# Minibinder mutations against a Bacillales sigma subunit

The starting design was a 69-residue minibinder set against an RNA polymerase sigma subunit from Bacillales, or possibly one domain of it. All structures and all gains or losses in binding were computed, and none was checked by experiment.

Target sequence: MDVIRFTLTPAEEVIYQKFLQDLDEQHLKGLNPVSISKLYVQAQLDKRYNAVYALYTDREGYVQWTKEDDERIPESDRGTIINTLTTYNNIDSGNFIPDGDHNGYIEYEASQNADAKSGFKMVKDEDGIWNVSFMPIQ

Starting binder: PKVTARVFQDGNYEVKADGRVVLYAGGRPEEFEGLDPEVRKRAVEILRDMEPYLPPRLRRRVEKMLREL

In silico complex, binder last:
Amino acid sequence: MDVIRFTLTPAEEVIYQKFLQDLDEQHLKGLNPVSISKLYVQAQLDKRYNAVYALYTDREGYVQWTKEDDERIPESDRGTIINTLTTYNNIDSGNFIPDGDHNGYIEYEASQNADAKSGFKMVKDEDGIWNVSFMPIQ
Amino acid sequence: PKVTARVFQDGNYEVKADGRVVLYAGGRPEEFEGLDPEVRKRAVEILRDMEPYLPPRLRRRVEKMLREL
């Protein structure tokens, strides 16, 4: 099976490629939360783990592990392409629900059950750029 | 009754019946035993449908809870 490119718009694709070059968050300024989540998923599918880590929040009190710890995670613990596509299925059609000044989550329907919603938590930094909340790596 | 669930990547989840939370991450077992049997059955069905789409740690937590119901 070919790698199925997550659905990035042309504008999102340009930003993604610039971000991959230097991991500078300033490229992400102005992107809505759903767009950021799509870049996060795309970076995981591309196995660009330094980019995945750069998309996590650095807001005080939210950081769960360091960049150095992240670099030590073996490939076998990173999940498969199929697991990533399954977990984040339909996130590009999700709705962002704010939860205070700098928190919120994307609500999306990963499963076929309309009564079952997945949530993808996000944290805004001081520059107004949305970042991904840390999640357990298994 | 209308039963829905929301499951987050950080390990939190909630099940609501008619807009009220009836099951959640870290909930006490007694709260599950007090559920309307129809609500409990529907909650189990929803959580089982979600199981393949959960991050691994959360999947294991949900599987454990489902076995205890």

The binder's first strand paired with a target strand, with binder Ala5, Val7 and Gln9 making backbone hydrogen bonds along target Asp115, Lys117 and Gly119. Its second helix lay against target Asn113, Asp115 and Ala116, while the following loop and third helix reached target Thr86, Thr87 and Gln138. Each candidate was made from, and compared with, the baseline, meaning the best design so far. All mutations were in the binder.

## 1. P55M

Binder Pro55, in the loop before the third helix, rested against target Thr87. Methionine was predicted to strengthen binding, and P55M entered the baseline. Met55 touched target Tyr88 as well as Thr87, and the adjoining helix gained contacts with target Asp77 and Gly79. A longer, flexible nonpolar side chain probably covered this surface better.

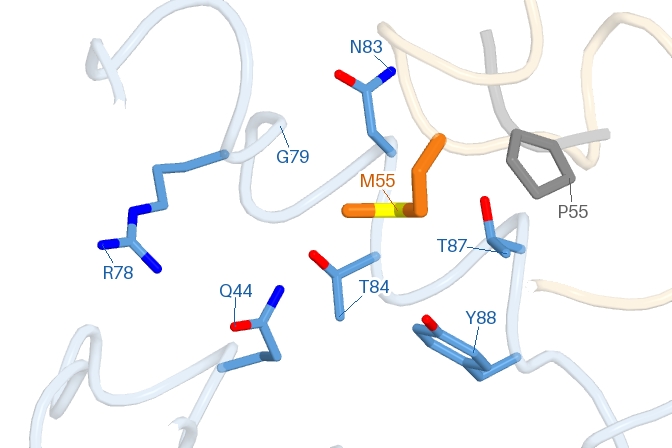
P55M near target Thr87 and Tyr88, with the old side chain gray, the new one orange and target residues blue. In every panel, a dashed line is a polar contact in that particular model; a bond that most other predictions lack is treated as absent in the text.

## 2. R6M

On the first strand, binder Arg6 formed a salt bridge with target Glu107, hydrogen-bonded to Tyr105 and touched Lys117. The calculation disfavored methionine, and the baseline stood. Met6 lay against the same residues and target Ser118, but without the salt bridge or hydrogen bond, which nonpolar contact apparently could not replace.

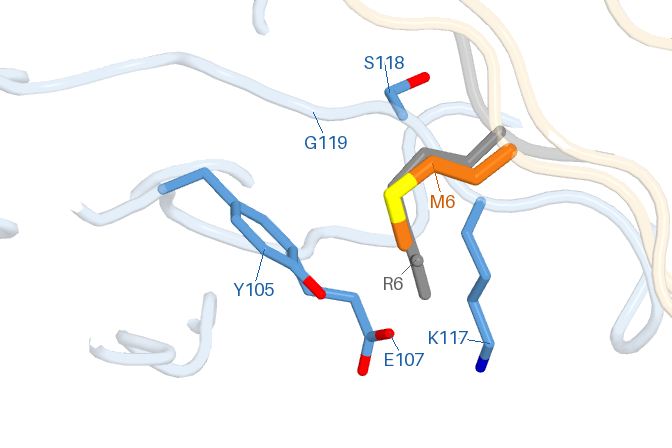
R6M beside target Tyr105, Glu107 and Lys117.

## 3. N12Y

Binder Asn12, on the second strand, only grazed target Lys121. Tyrosine came out ahead in the prediction and was carried forward. Despite its larger ring, Tyr12 made only marginal contact with target Lys121 and Gln138, so the contacts did not explain the gain.

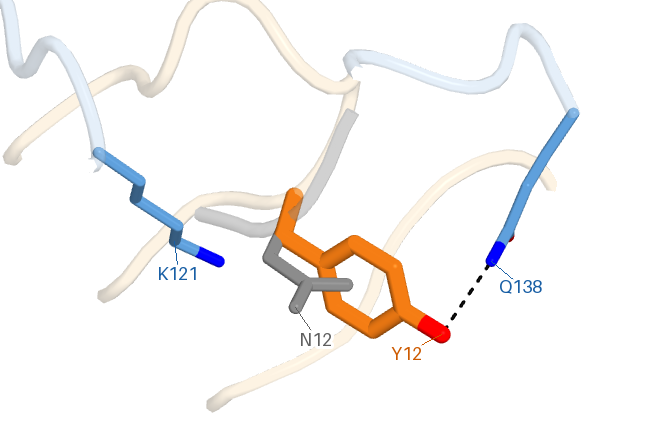
N12Y with target Lys121 and Gln138.

## 4. R6Q

This mutation put a neutral amide in place of binder Arg6, the partner of target Tyr105, Glu107 and Lys117. It was predicted to weaken binding and was set aside. Gln6 hydrogen-bonded to target Glu107 and still touched Lys117, but lost Tyr105. Trading a charge pair for a neutral hydrogen bond may have contributed.

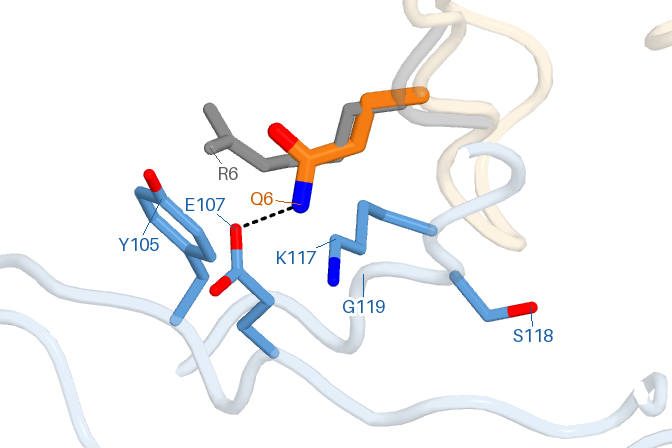
R6Q facing target Tyr105, Glu107 and Lys117.

## 5. A5V

Binder Ala5 paired through its backbone with target Asp115 and Lys117. Valine left predicted binding about the same, so alanine stayed. The strand pairing survived, while neighboring binder Arg6 gained a hydrogen bond to target Ser118 and lost the one to Tyr105. These shifts may have cancelled out.

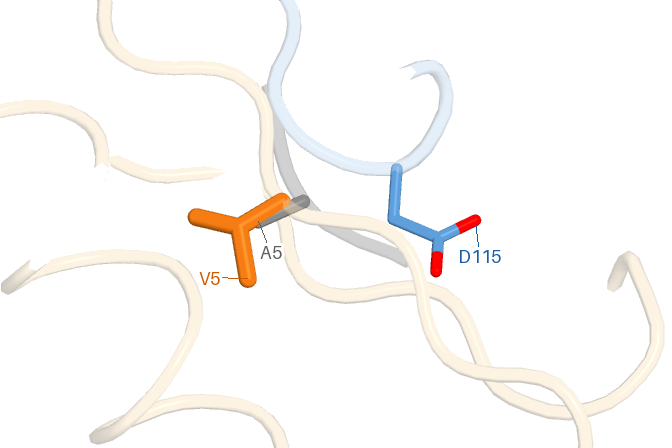
A5V next to target Asp115.

## 6. A5V, M50I and M55K

In the baseline, binder Ala5 paired with the target backbone, Met50 on the second helix touched target Ala116, and Met55 covered target Thr84, Thr87 and Tyr88. The combination came out behind in the prediction and was dropped.

Val5 kept the pairing, and Ile50 touched target Ala116 and Lys117. Lys55 left the threonines, hydrogen-bonding to target Tyr88 and the Pro136 backbone. Lost nonpolar contact was a plausible cause, although M55K was not tested alone.

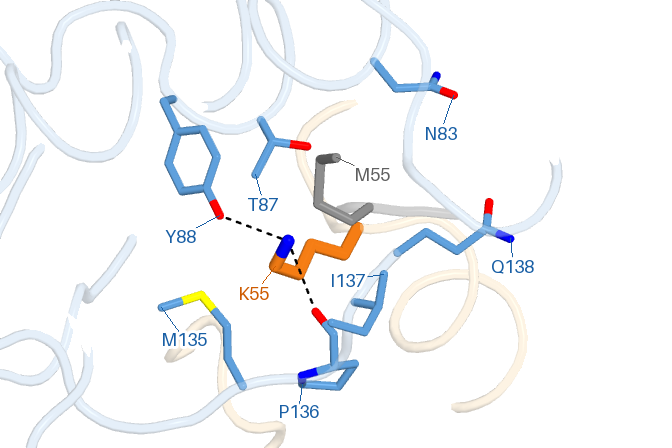
M55K among target Thr87, Tyr88, Met135 and Pro136.

## 7. R6Q, Y13I and G27P

Binder Arg6 engaged target Tyr105, Glu107 and Lys117, whereas binder Tyr13, on the second strand, and Gly27, in a loop, had no lasting target contact. This candidate was favored by the calculation, and all three mutations joined the baseline.

Gln6 lay along target Lys117 to Gly119 and hydrogen-bonded to the Ser118 backbone. Pro27 met target Ile137, while Ile13 stayed off the interface. Since R6Q alone had been disfavored, its companions evidently mattered. Isoleucine suits strands and proline stiffens loops, so they may have adjusted the fold, but their contributions could not be separated.

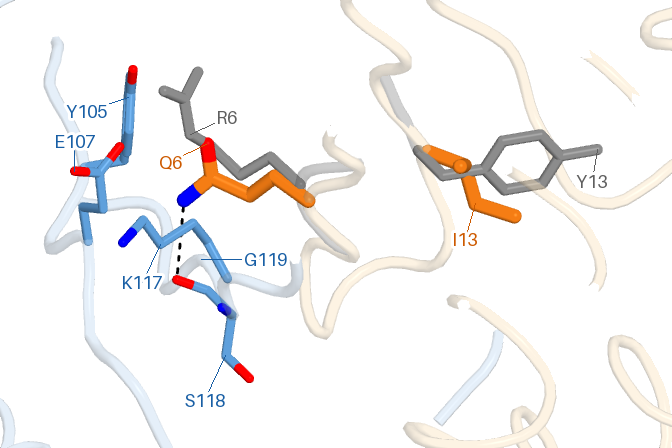
R6Q and Y13I with target Tyr105, Glu107, Lys117 and Ser118.

## 8. R60L

From the third helix, binder Arg60 formed a salt bridge with target Asp77. Leucine was predicted to weaken binding, and arginine was retained. Leu60 made no persistent target contact, suggesting that this position needed length and positive charge to engage the aspartate.

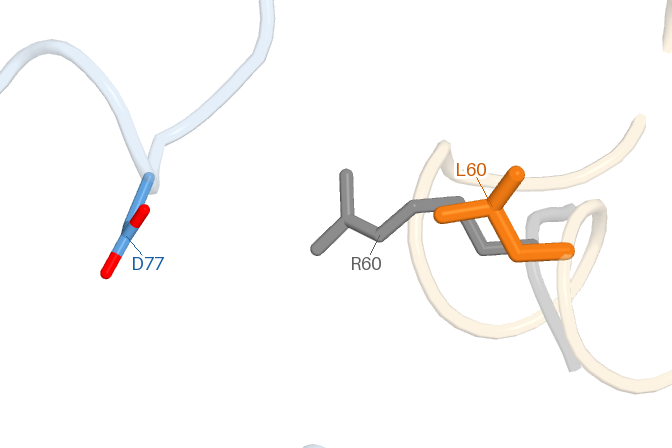
R60L opposite target Asp77.

## 9. A5Y

An aromatic ring replaced the methyl group of binder Ala5, whose backbone bonded to target Asp115 and Lys117. The calculation strongly disfavored it, leaving the baseline unchanged. The backbone bonds remained, but binder Ile46 lost contact with target Asp115. Given that valine had been tolerated, tyrosine was probably too bulky for this site.

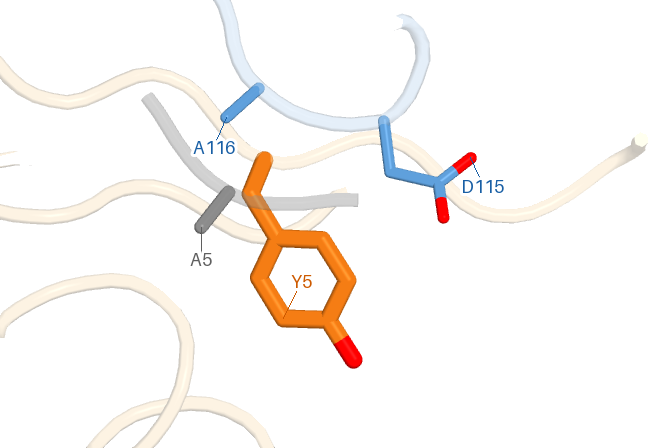
A5Y beside target Asp115 and Ala116.

## 10. L58F

Binder Leu58, on the third helix, brushed target Ile137 and Gln138. Phenylalanine came out roughly level in the prediction and was not adopted. Phe58 settled against target Ile137 and formed a backbone hydrogen bond with it, showing that added contacts need not bring a predicted gain.

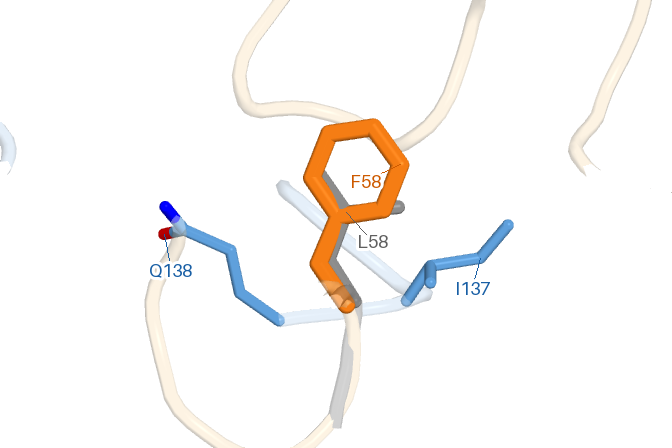
L58F near target Ile137 and Gln138.

## 11. Q6F, V7I and Y53L

Binder Gln6 bonded to the target Ser118 backbone, Val7 paired with target Lys117 and Gly119, and loop residue Tyr53 lay across target Thr86, Ala110 and Ser111. Together, the mutations were predicted to weaken binding greatly, and none was kept.

Phe6 touched target Tyr105, Glu107 and Lys117 but lacked the Ser118 bond. Ile7 preserved the pairing, while Leu53 lost target Thr86 and made a backbone bond to Thr87. Crowding on the strand or loss of the tyrosine ring could have been responsible.

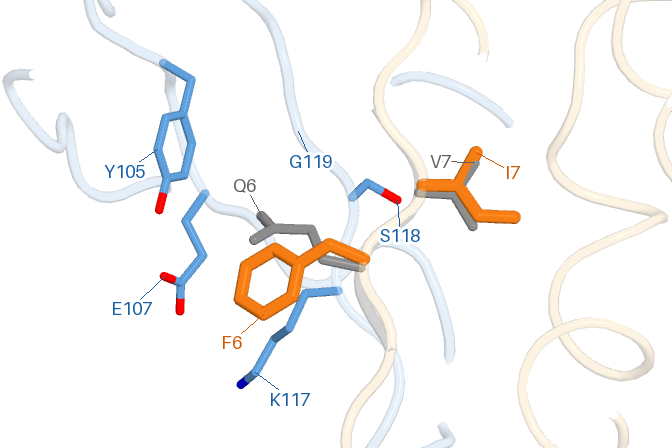
Q6F and V7I with target Tyr105, Glu107 and Lys117 to Gly119.

## 12. V7L

Binder Val7 sat within the paired strand, bonding to the backbone of target Lys117 and Gly119. Leucine fell far behind in the prediction and was discarded. Those bonds persisted, but binder Gln6 gave up target Lys117 and Ser118 for a hydrogen bond to Glu107. Leucine is longer and less inclined to form strands than valine, so it may have disturbed the local geometry.

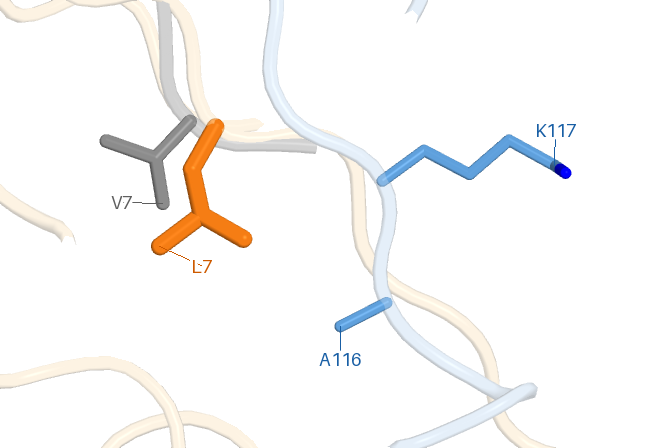
V7L alongside target Ala116 and Lys117.

## 13. L54Q, R59Q and R60H

Binder Leu54, in the loop, and Arg59, on the third helix, lightly touched target Thr87 and Asn83, respectively. Binder Arg60 paired with target Asp77. The candidate was heavily disfavored by the calculation, and the baseline held.

Gln54 made a backbone bond to target Thr87, but Gln59 and His60 had no stable partners, and binder Met55 lost target Asn83 and Thr87. The missing salt bridge probably contributed, as with R60L, and a rearranged loop may have added to the cost.

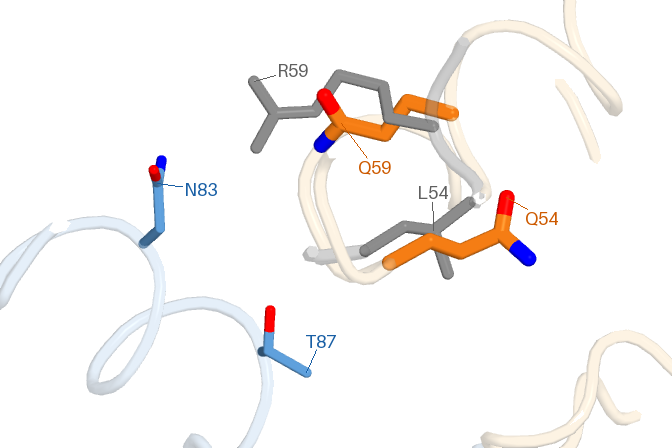
L54Q and R59Q near target Asn83 and Thr87.

## 14. I46E

On the second helix, binder Ile46 leaned against target Asp115 and Ala116. Predicted binding weakened with glutamate, so isoleucine remained. Glu46 lost target Ala116 and put its negative charge close to Asp115, likely exchanging useful packing for repulsion.

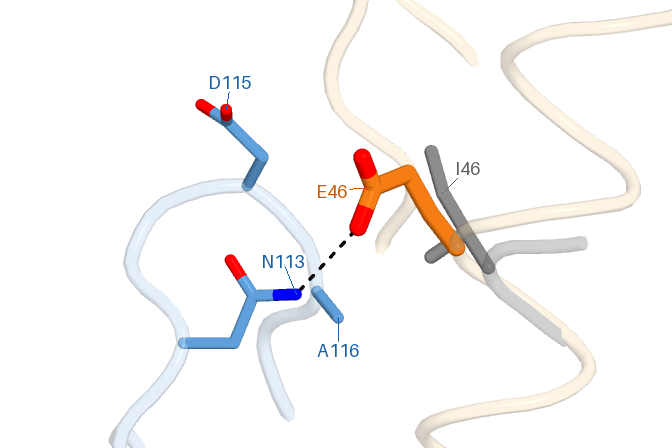
I46E with target Asn113, Asp115 and Ala116.

## 15. P27V

Binder Pro27 contacted target Ile137 from its loop. The calculation showed no clear preference between proline and valine, and proline stayed. Val27 had no sustained target contact, which suggested that touching Ile137 from here was not the main reason for candidate 7's gain.

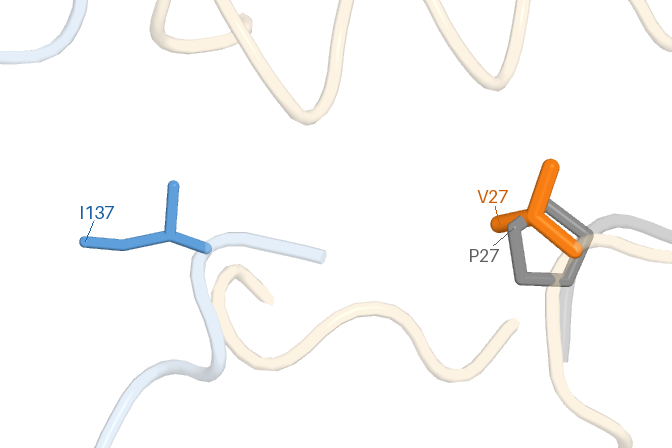
P27V near target Ile137.

## 16. Y53D

The ring of binder Tyr53 spanned target Thr86, Ala110 and Ser111. Aspartate came out behind in the prediction and was not retained. Asp53 kept target Thr86 and made a backbone bond to Thr87, but lost Ala110 and Ser111. A short, charged side chain seemed unable to cover the patch.

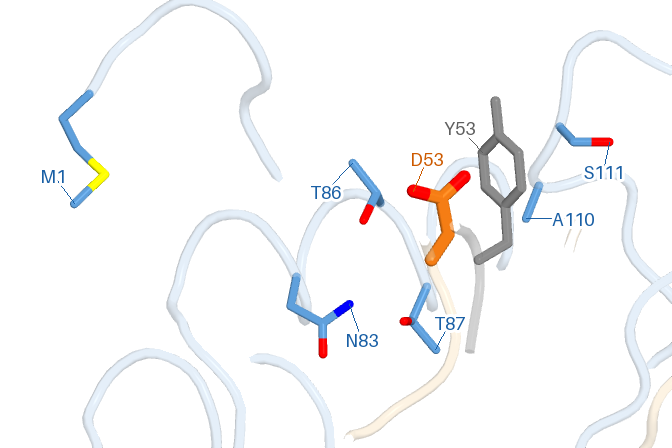
Y53D among target Thr86, Thr87, Ala110 and Ser111.

## 17. Q6L, F8D and R57L

On the first strand, binder Gln6 bonded to target Ser118, and Phe8 touched target Tyr105, Gly119 and Lys121. On the third helix, binder Arg57 formed a salt bridge with target Asp77. The calculation disfavored this set, and it was dropped.

Leu6 made broad contact but lacked the hydrogen bond, Asp8 lost target Tyr105, and Leu57 kept only target Gln138. Any of these losses could have mattered.

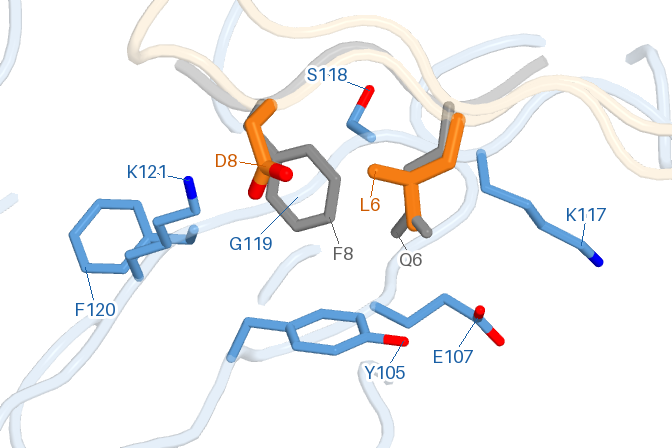
Q6L and F8D facing target Tyr105, Ser118, Gly119 and Lys121.

## 18. K2R

Near the binder's N-terminus, Lys2 formed a salt bridge with target Asp115. Predicted binding was essentially unchanged with arginine, and the baseline kept lysine. Arg2 made the same bridge, so either positive side chain appeared adequate.

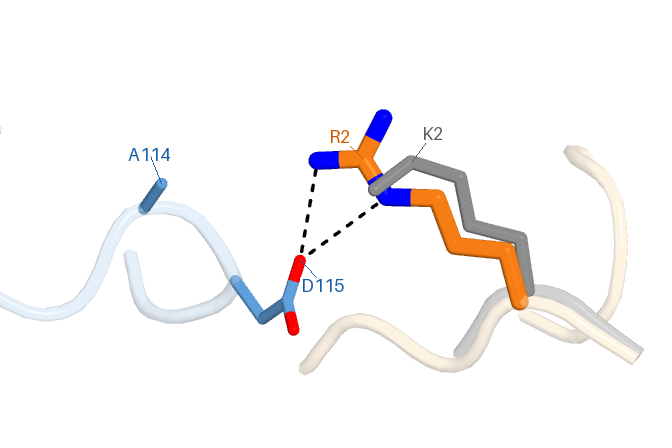
K2R beside target Ala114 and Asp115.

## 19. Y53K

A flexible, positive side chain replaced binder Tyr53, which lay over target Thr86, Ala110 and Ser111. The mutation was predicted to weaken binding sharply and was rejected. Lys53 kept target Thr86 and Ser111 and made a backbone bond to Thr87, but lost Ala110. Binder Gln9 also lost its hydrogen bond to target Tyr108. With both charges disfavored, the patch probably suited a broad, neutral ring.

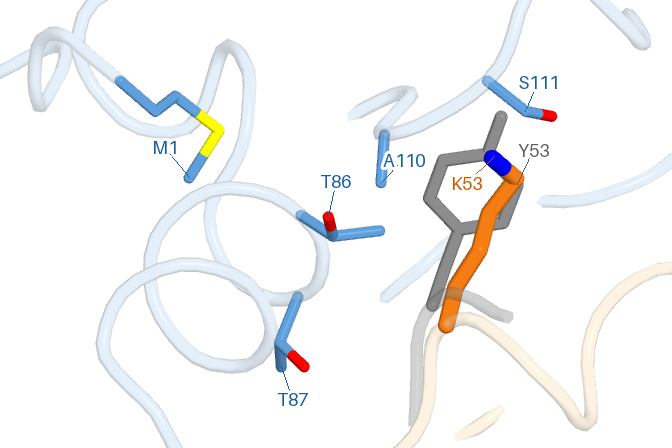
Y53K among target Thr86, Thr87, Ala110 and Ser111.

## What the predictions favored

Candidate 7 was the best design overall. It carried R6Q, N12Y, Y13I, G27P and P55M, and came out far ahead of the start in the prediction.

Final binder: PKVTAQVFQDGYIEVKADGRVVLYAGPRPEEFEGLDPEVRKRAVEILRDMEPYLMPRLRRRVEKMLREL

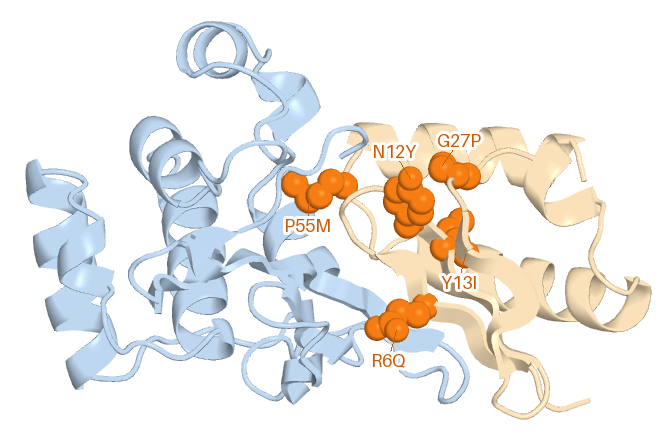
The final complex, with the target pale blue, the binder pale orange and side chains that differ from the start as orange spheres.

The predictions favored a binder strand paired along target Asp115 to Gly119, with alanine or valine at binder position 5 and valine at 7. At position 6, arginine beat methionine and glutamine as single mutations, and glutamine advanced only alongside Y13I and G27P. Tyrosine was preferred at 12, for reasons the contacts left open.

Around that strand, the favored binder placed Ile46 against target Ala116, aromatic Tyr53 across target Thr86, Ala110 and Ser111, and nonpolar Met55 on target Thr87. Positive side chains met the target's aspartates, with binder Arg60 at Asp77 and lysine or arginine at position 2 beside Asp115. Support for binder Phe8 and Arg57 came only from a combined change.

The calculations argued against tyrosine at binder position 5, leucine at 7, negative charge at 46, either charge at 53, and removing the salt bridge at 60.